Interviewer: The target is an AAA ATPase from Bacteroidia.

Target sequence: MAHGFNPVRSVERFSFGDRAACERLFYQAFRFVDRTCREVRPLPEYEQIIDWMTDTGGKGLILTGDCGRGKTTILTGVLPLLFMHCKGRVLAPIHADKLPGELVPYLKRWAYCVDEVGVESKVNNYGERYEGFQVLINEAERLLKPVFVSTNLDSEMMTRRYDKRTTDRVIRLCRAVRFAGESLRE

Starting minibinder sequence: EEEEEDDDDDDEKDDDEEILYQLANQKENLPEFLKTLDPDDDEEKDQKKFMQKIIKKIEKILEEFEEDQ

Modelled complex:
Amino acid sequence: MAHGFNPVRSVERFSFGDRAACERLFYQAFRFVDRTCREVRPLPEYEQIIDWMTDTGGKGLILTGDCGRGKTTILTGVLPLLFMHCKGRVLAPIHADKLPGELVPYLKRWAYCVDEVGVESKVNNYGERYEGFQVLINEAERLLKPVFVSTNLDSEMMTRRYDKRTTDRVIRLCRAVRFAGESLRE
Amino acid sequence: EEEEEDDDDDDEKDDDEEILYQLANQKENLPEFLKTLDPDDDEEKDQKKFMQKIIKKIEKILEEFEEDQ
Repeated sequence: MAHGFNPVRSVERFSFGDRAACERLFYQAFRFVDRTCREVRPLPEYEQIIDWMTDTGGKGLILTGDCGRGKTTILTGVLPLLFMHCKGRVLAPIHADKLPGELVPYLKRWAYCVDEVGVESKVNNYGERYEGFQVLINEAERLLKPVFVSTNLDSEMMTRRYDKRTTDRVIRLCRAVRFAGESLRE
Repeated sequence: EEEEEDDDDDDEKDDDEEILYQLANQKENLPEFLKTLDPDDDEEKDQKKFMQKIIKKIEKILEEFEEDQ
């Protein structure tokens, strides 16, 4: 029975090329999906994503920080485009507020890509209320699926909303990239 | 009770098609945008080629869905 599955810890590891190719590809994809914004400014956050593109190391991404710096554009546009174009895989973004109604079919996807984690209501299943995001994260860790998240929650807020176990799992599953008002003065 | 096809596979194709369709539909005014790119700037030429390739790829995939109906 169990042949072929093994050994291990699976692999959800991707590379989109060397650093120069990844940089070019990131900005080309960004300009493709960003039709109304004429700003194509390099940001330190983008450098971190480009580094991740060279070798994901089996991690997805969690994009944190204030809204409005391209987190949603990256999660719902750039990443789906990159996976379609470079890997032939359809990454399906879902807005967190759709989880209460769409969780069960979404769990079947090969990877989870959830925009604006923290704004959603709990799932209501015949009077039982629970956090769909916790279920998603449990499933992703169990089945070794890539996870992509954008959120305005920091880790303390995520722990209060969902619990410490979920936060720790997200930290293990994702590389964190902080957007926003934390000016990274170097 | 007729055959309600139990089609997990078809459901995933429909979801995939909608995602690709939304990417393609963000192309309103793309031809006009492409005309604003400087044809003498190598970086802008590469951008134009990239965008045209992506659109053609998506359109071909979507046409194949329609032809297979």

All structures, and all verdicts on whether binding rises, falls or holds, are computed rather than measured.

The first round substitutes I54L in the binder. What happens?

Designer: It is predicted to destabilize the complex greatly. I54, in the binder's second helix, rests against the target's F32, L81 and H85, but with leucine the binder has no reliable placement. The two side chains are similarly sized and hydrophobic, so this site probably depends on isoleucine's branching near the backbone. The starting design remains the template, the best so far and the base for further substitutions.

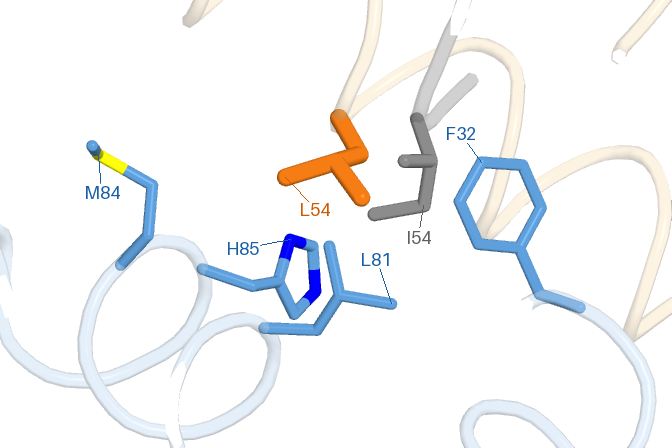
I54L beside target F32, L81, M84 and H85, with the old side chain gray, the new one orange and target residues blue. These views use one predicted model apiece and draw its polar contacts as dashes; the discussion ignores those that don't recur across predictions.

Interviewer: What about D16Y+E28D+I54Y+K57L?

Designer: That set is computed to be strongly unfavorable. In the template, D16 touches target V90 and forms a salt bridge with R109, E28 grazes target R35, and K57 lies against target M84 while hydrogen bonding to H85. No dependable arrangement emerges for the variant. Losing the charge pair or crowding the I54 site with tyrosine could be responsible, but the effects cannot be separated.

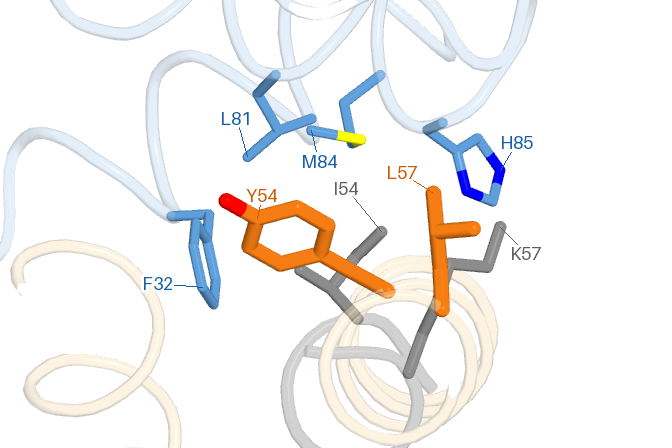
I54Y+K57L with target F32, L81, M84 and H85.

Interviewer: How does D11N fare?

Designer: It is predicted to stabilize the complex and becomes the template. Neither aspartate nor asparagine at this loop position holds a steady contact, although binder L23 now reaches target P80. Removing a charge from a very acidic stretch might ease repulsion within the binder, but contacts at position 11 do not explain the gain.

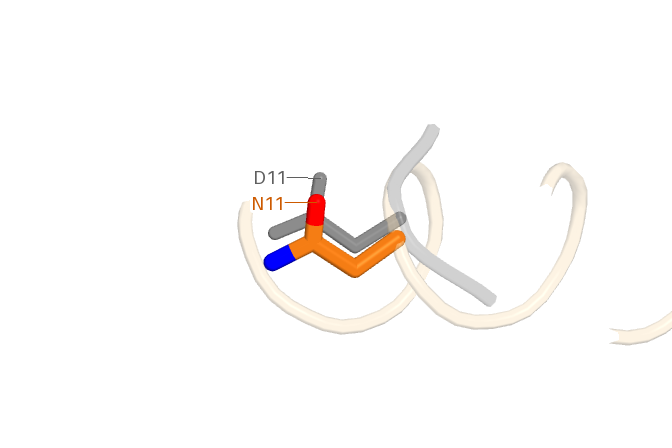
D11N, with no target residue near enough to be drawn.

Interviewer: And E12Y+D15S+L30I+E44D?

Designer: The combination is computed to be favorable, and all four join D11N in the template. L30, in the first helix, only skimmed target R35, whereas I30 settles on target F32. D44 keeps the salt bridge E44 made with target R31, and positions 12 and 15 give up faint contacts with target R109.

The binder also shifts. Its I19 trades target A92 for R109, its L23 moves from P80 to V90, its F33 gains R31, and its D16 leaves V90. Covering the F32 ring with a hydrophobic side chain plausibly helps, though no single substitution can take the credit.

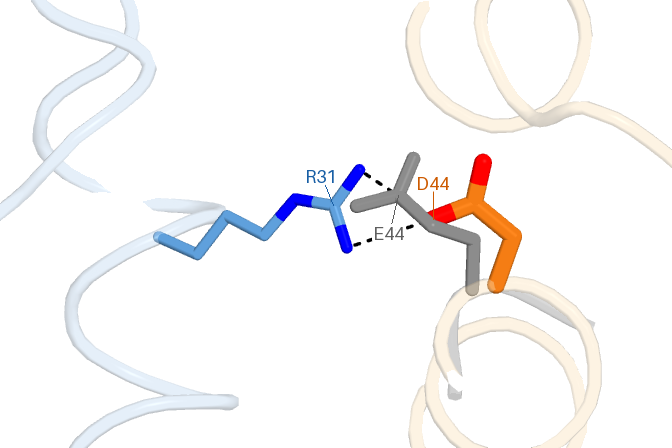
E44D and target R31, with the old binder superimposed on the new pose.

Interviewer: What does N29Y+I30W+D44Y+F50H do?

Designer: A large destabilization is predicted. The template's N29 makes a backbone hydrogen bond to target R35, I30 and D44 hold the contacts just described, and F50 sits among target L25, Q28, A29 and H85. The variant cannot be placed with confidence. Three bulkier side chains, a lost negative charge and a more polar ring at 50 are all possible causes.

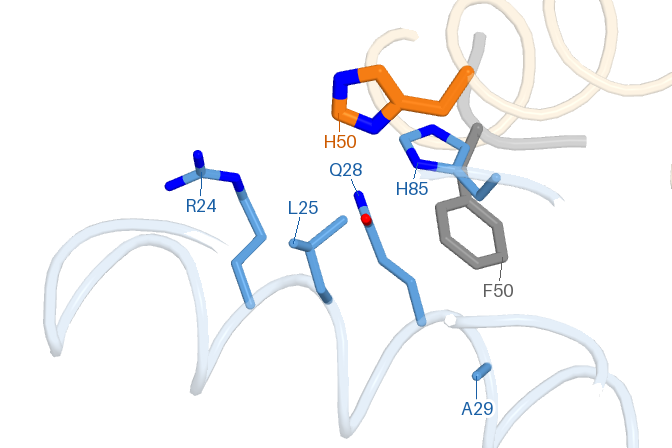
F50H overlaid on the earlier pose, with target R24, L25, Q28, A29 and H85.

Interviewer: How about L23Y+E32T+L37Y+I61Y?

Designer: This round is computed to be highly unfavorable. Binder L23 and I61 lean on target V90 and M84 respectively, while binder E32 and L37 just brush target R35 and R31. After the substitutions, the binding geometry is uncertain. Tyrosine may be too large where aliphatic side chains fitted, although no one position is singled out.

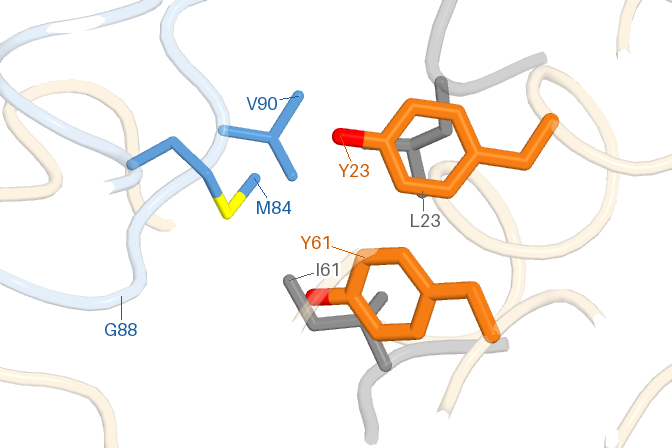
L23Y+I61Y overlaid on the earlier pose, with target M84, G88 and V90.

Interviewer: What comes of Y12L+Q47M+K57Y+I58L?

Designer: It is predicted to destabilize the complex severely, despite new contacts. L12 reaches target V90, where Y12 had no steady partner. Y57 and L58 both stay on target M84, and Y57 also touches target G88 and hydrogen bonds to its backbone. M47 keeps target Q28 and R31 and adds F32, but cannot make glutamine's hydrogen bond to the Q28 backbone. Elsewhere, binder I19 gains target A92, while binder I61 comes off M84. The losses may outweigh the gains, but the contacts do not settle why.

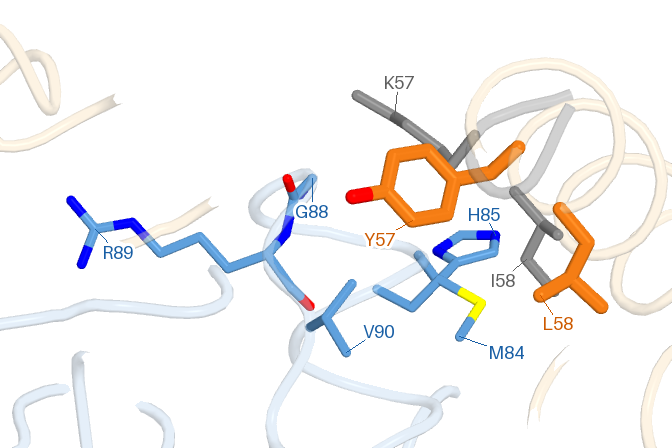
K57Y+I58L with target M84, H85, G88, R89 and V90.

Interviewer: And I19E?

Designer: Glutamate there is computed to be unfavorable. Like isoleucine, it lies against target V90 and R109, yet no salt bridge to the arginine appears. Binder I54 gains target M84, and binder N29 loses its hydrogen bond to target R35. Putting a charge against valine probably costs hydration with little in return.

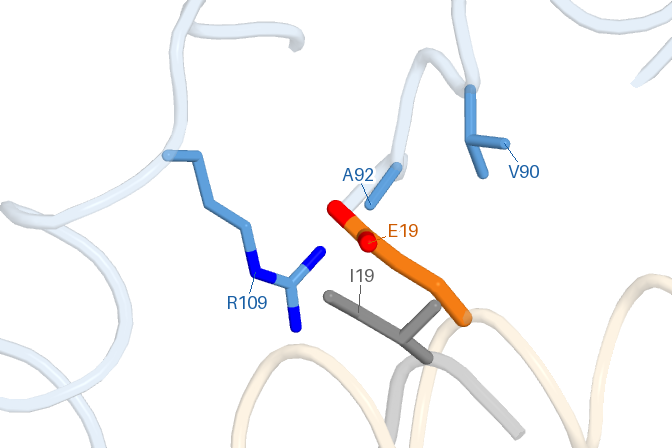
I19E with target V90, A92 and R109.

Interviewer: What is the result for F33K?

Designer: The prediction is a much less stable complex. The binder's phenylalanine spans target R31, F32 and R35, whereas lysine retains only F32. The binder shifts, losing the contacts of its N29 with R35 and its I30 with F32. Its E43 pairs with R31 and its I54 reaches M84, apparently without compensating. An aromatic ring seems well suited to lying among a phenylalanine and two arginines, which would tend to repel lysine.

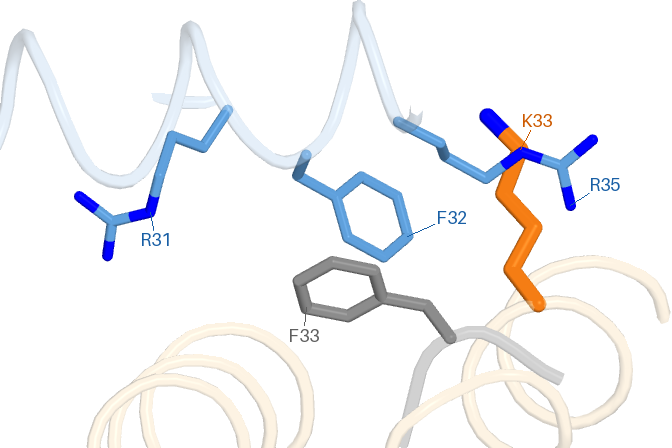
F33K with target R31, F32 and R35.

Interviewer: How does Q26G+M51T+K57P+I58A turn out?

Designer: It is computed to be very unfavorable. Binder Q26 lightly touches target F32, P80 and L81, binder M51 covers F32, and K57 and I58 both meet target M84. The variant has no trustworthy docking position. Glycine and proline tend to disrupt helices, while threonine and alanine offer less hydrophobic surface, so both fold and interface may suffer.

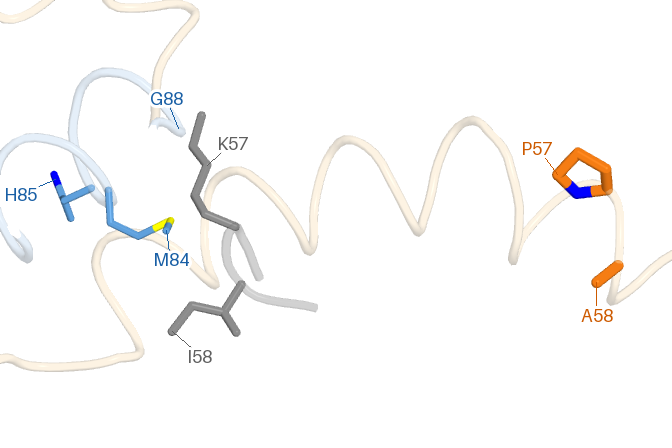
K57P+I58A overlaid on the earlier pose, with target M84, H85 and G88.

Interviewer: What about I19Q?

Designer: It is predicted to destabilize the complex. Glutamine keeps target V90 and exchanges R109 for A92, while binder K57 gains target H85. Since neutral glutamine and charged glutamate both fall short, charge alone is an unlikely explanation. The surface around V90 appears to prefer a hydrophobic partner.

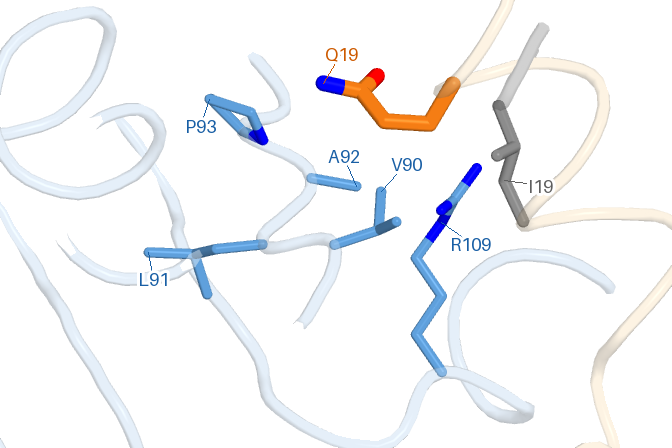
I19Q with target V90, L91, A92, P93 and R109.

Interviewer: And Y12L+E18K+F50H+I58R?

Designer: Together they are computed to be strongly unfavorable, and no convincing complex emerges. In the template, Y12 has no regular partner and E18 only grazes target R109, but F50 and I58 occupy the surfaces around target L25 and M84. Making those two more polar is a likely cause. F50H has now appeared in two poorly performing sets, though never alone.

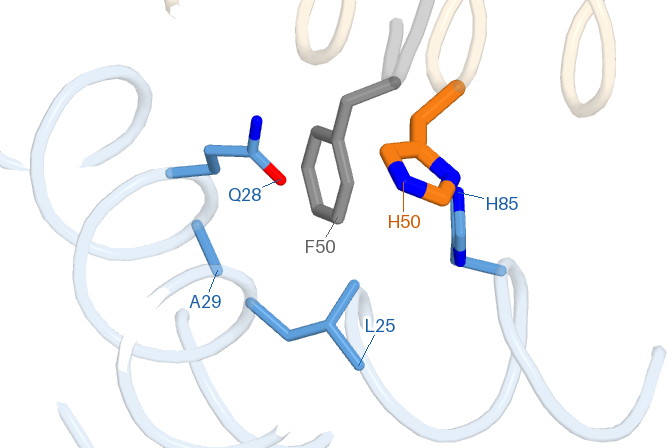
F50H overlaid on the earlier pose, with target L25, Q28, A29 and H85.

Interviewer: What does L23M do?

Designer: Methionine is predicted to destabilize the complex greatly. Leucine rests on target V90, but its replacement meets target M84, and the binder moves. Its I19 swaps target R109 for A92, its F50 gains L81, and its D46 makes a backbone hydrogen bond to Q28. Hydrophobicity alone seems insufficient at 23, where leucine's shorter, branched shape may help position the first helix.

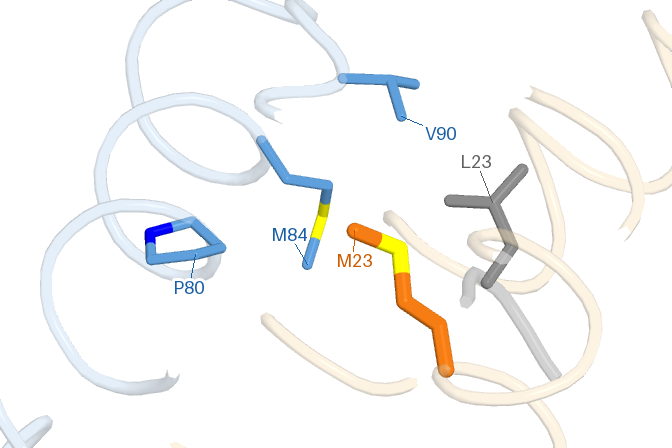
L23M with target P80, M84 and V90.

Interviewer: How does D8Q+Q47T+F50L+I54Y fare?

Designer: The computed effect is heavily unfavorable, with the binder's position left unresolved. The set removes the charge that pairs D8 with target R89, shortens the side chain that hydrogen bonds to target Q28, takes away the ring at 50, and enlarges the residue facing target L81 and H85. Any could matter, though I54L has already shown that position 54 is sensitive.

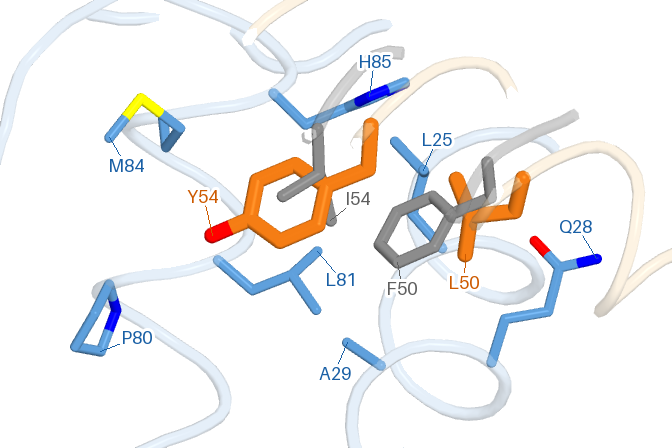
F50L+I54Y with target L25, Q28, A29, P80, L81, M84 and H85.

Interviewer: And Q22H?

Designer: That is computed to be unfavorable. Glutamine makes only glancing contact with target L91, A92 and P93, and histidine makes none consistently. Binder I19 gains A92, but L23 loses target V90. The cost may therefore be indirect, through the same contact that disappears with L23M.

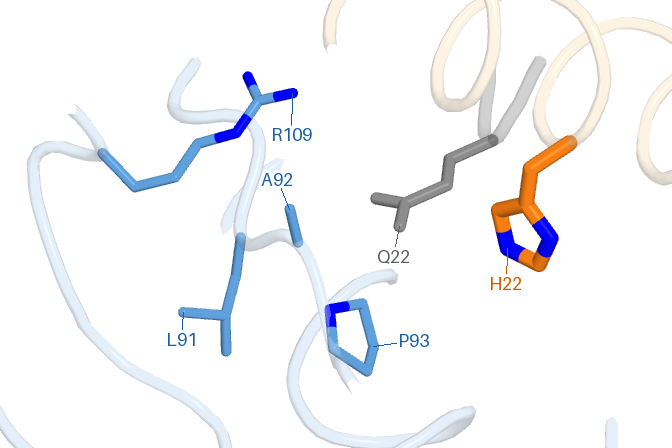
Q22H with target L91, A92, P93 and R109.

Interviewer: What happens with K57M?

Designer: Predicted stability is essentially unchanged, so the template keeps lysine. Both side chains lie against target M84, suggesting that lysine contributes its hydrocarbon stem more than its charge. New hydrogen bonds, from binder S15 to target R109 and from binder K53 to the backbone of target H85, bring no clear benefit.

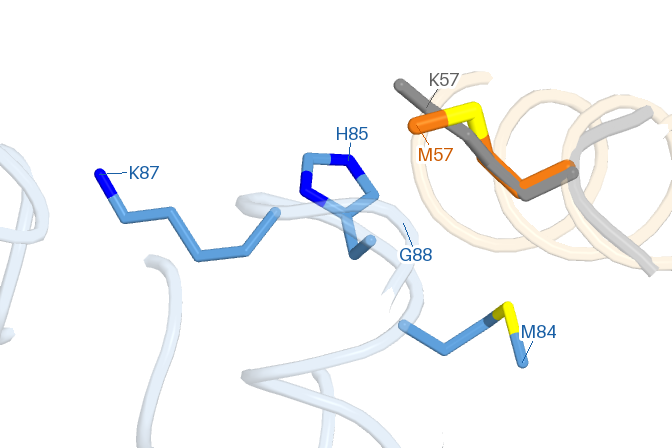
K57M with target M84, H85, K87 and G88.

Interviewer: What about E32K?

Designer: It is computed to be roughly neutral and is not carried forward. Glutamate scarcely reaches target R35, and lysine has no lasting contact. Binder N29 also loses its backbone hydrogen bond to R35, which suggests that neither that bond nor the charge at 32 matters much.

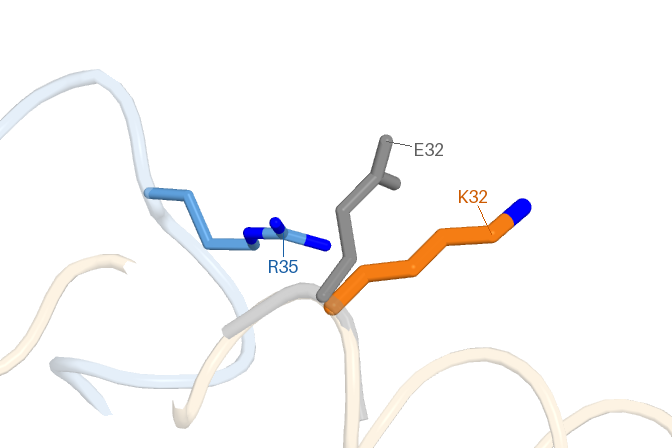
E32K with target R35.

Interviewer: Which design is best overall?

Designer: The one carrying D11N+E12Y+D15S+L30I+E44D. It is predicted to form a far more stable complex than the starting design, with a confidently modelled interface in which its N11 also touches target W110.

Its sequence: EEEEEDDDDDNYKDSDEEILYQLANQKENIPEFLKTLDPDDDEDKDQKKFMQKIIKKIEKILEEFEEDQ

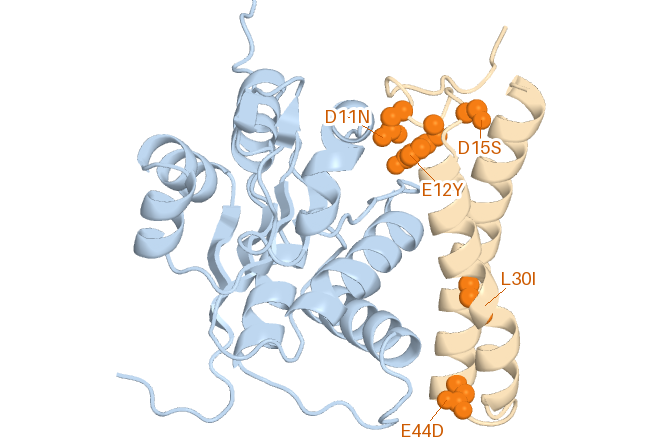
The whole final complex, with the target pale blue, the binder pale orange and side chains that differ from the start as orange spheres.

Interviewer: So what does this target want from a binder?

Designer: The predictions favor closely fitted hydrophobic side chains on both binder helices. On the first, I19 and L23 cover target V90, I30 meets target F32, and aromatic F33 spans target R31, F32 and R35. On the second, F50 sits by target L25 and A29, M51 on F32, I54 against L81 and H85, and I58 and I61 on M84. Single substitutions support branched aliphatic residues at 19, 23 and 54, specifically isoleucine at 54, and the ring at 33. Evidence for the others comes from contacts and combined changes.

Around this core, the favored design has acidic residues at 8 and 44 for target R89 and R31, and a hydrogen bond donor at 47 for the target's Q28 backbone. Binder position 57 accepts lysine or methionine, and 32 accepts either charge. The predictions argue against polar residues at 19, histidine at 22 and lysine at 33, and, less conclusively, against bulky replacements or helix breakers along the interface. Even mild substitutions at 23 and 54 are computed to be costly, so shape appears to matter there as well as hydrophobicity.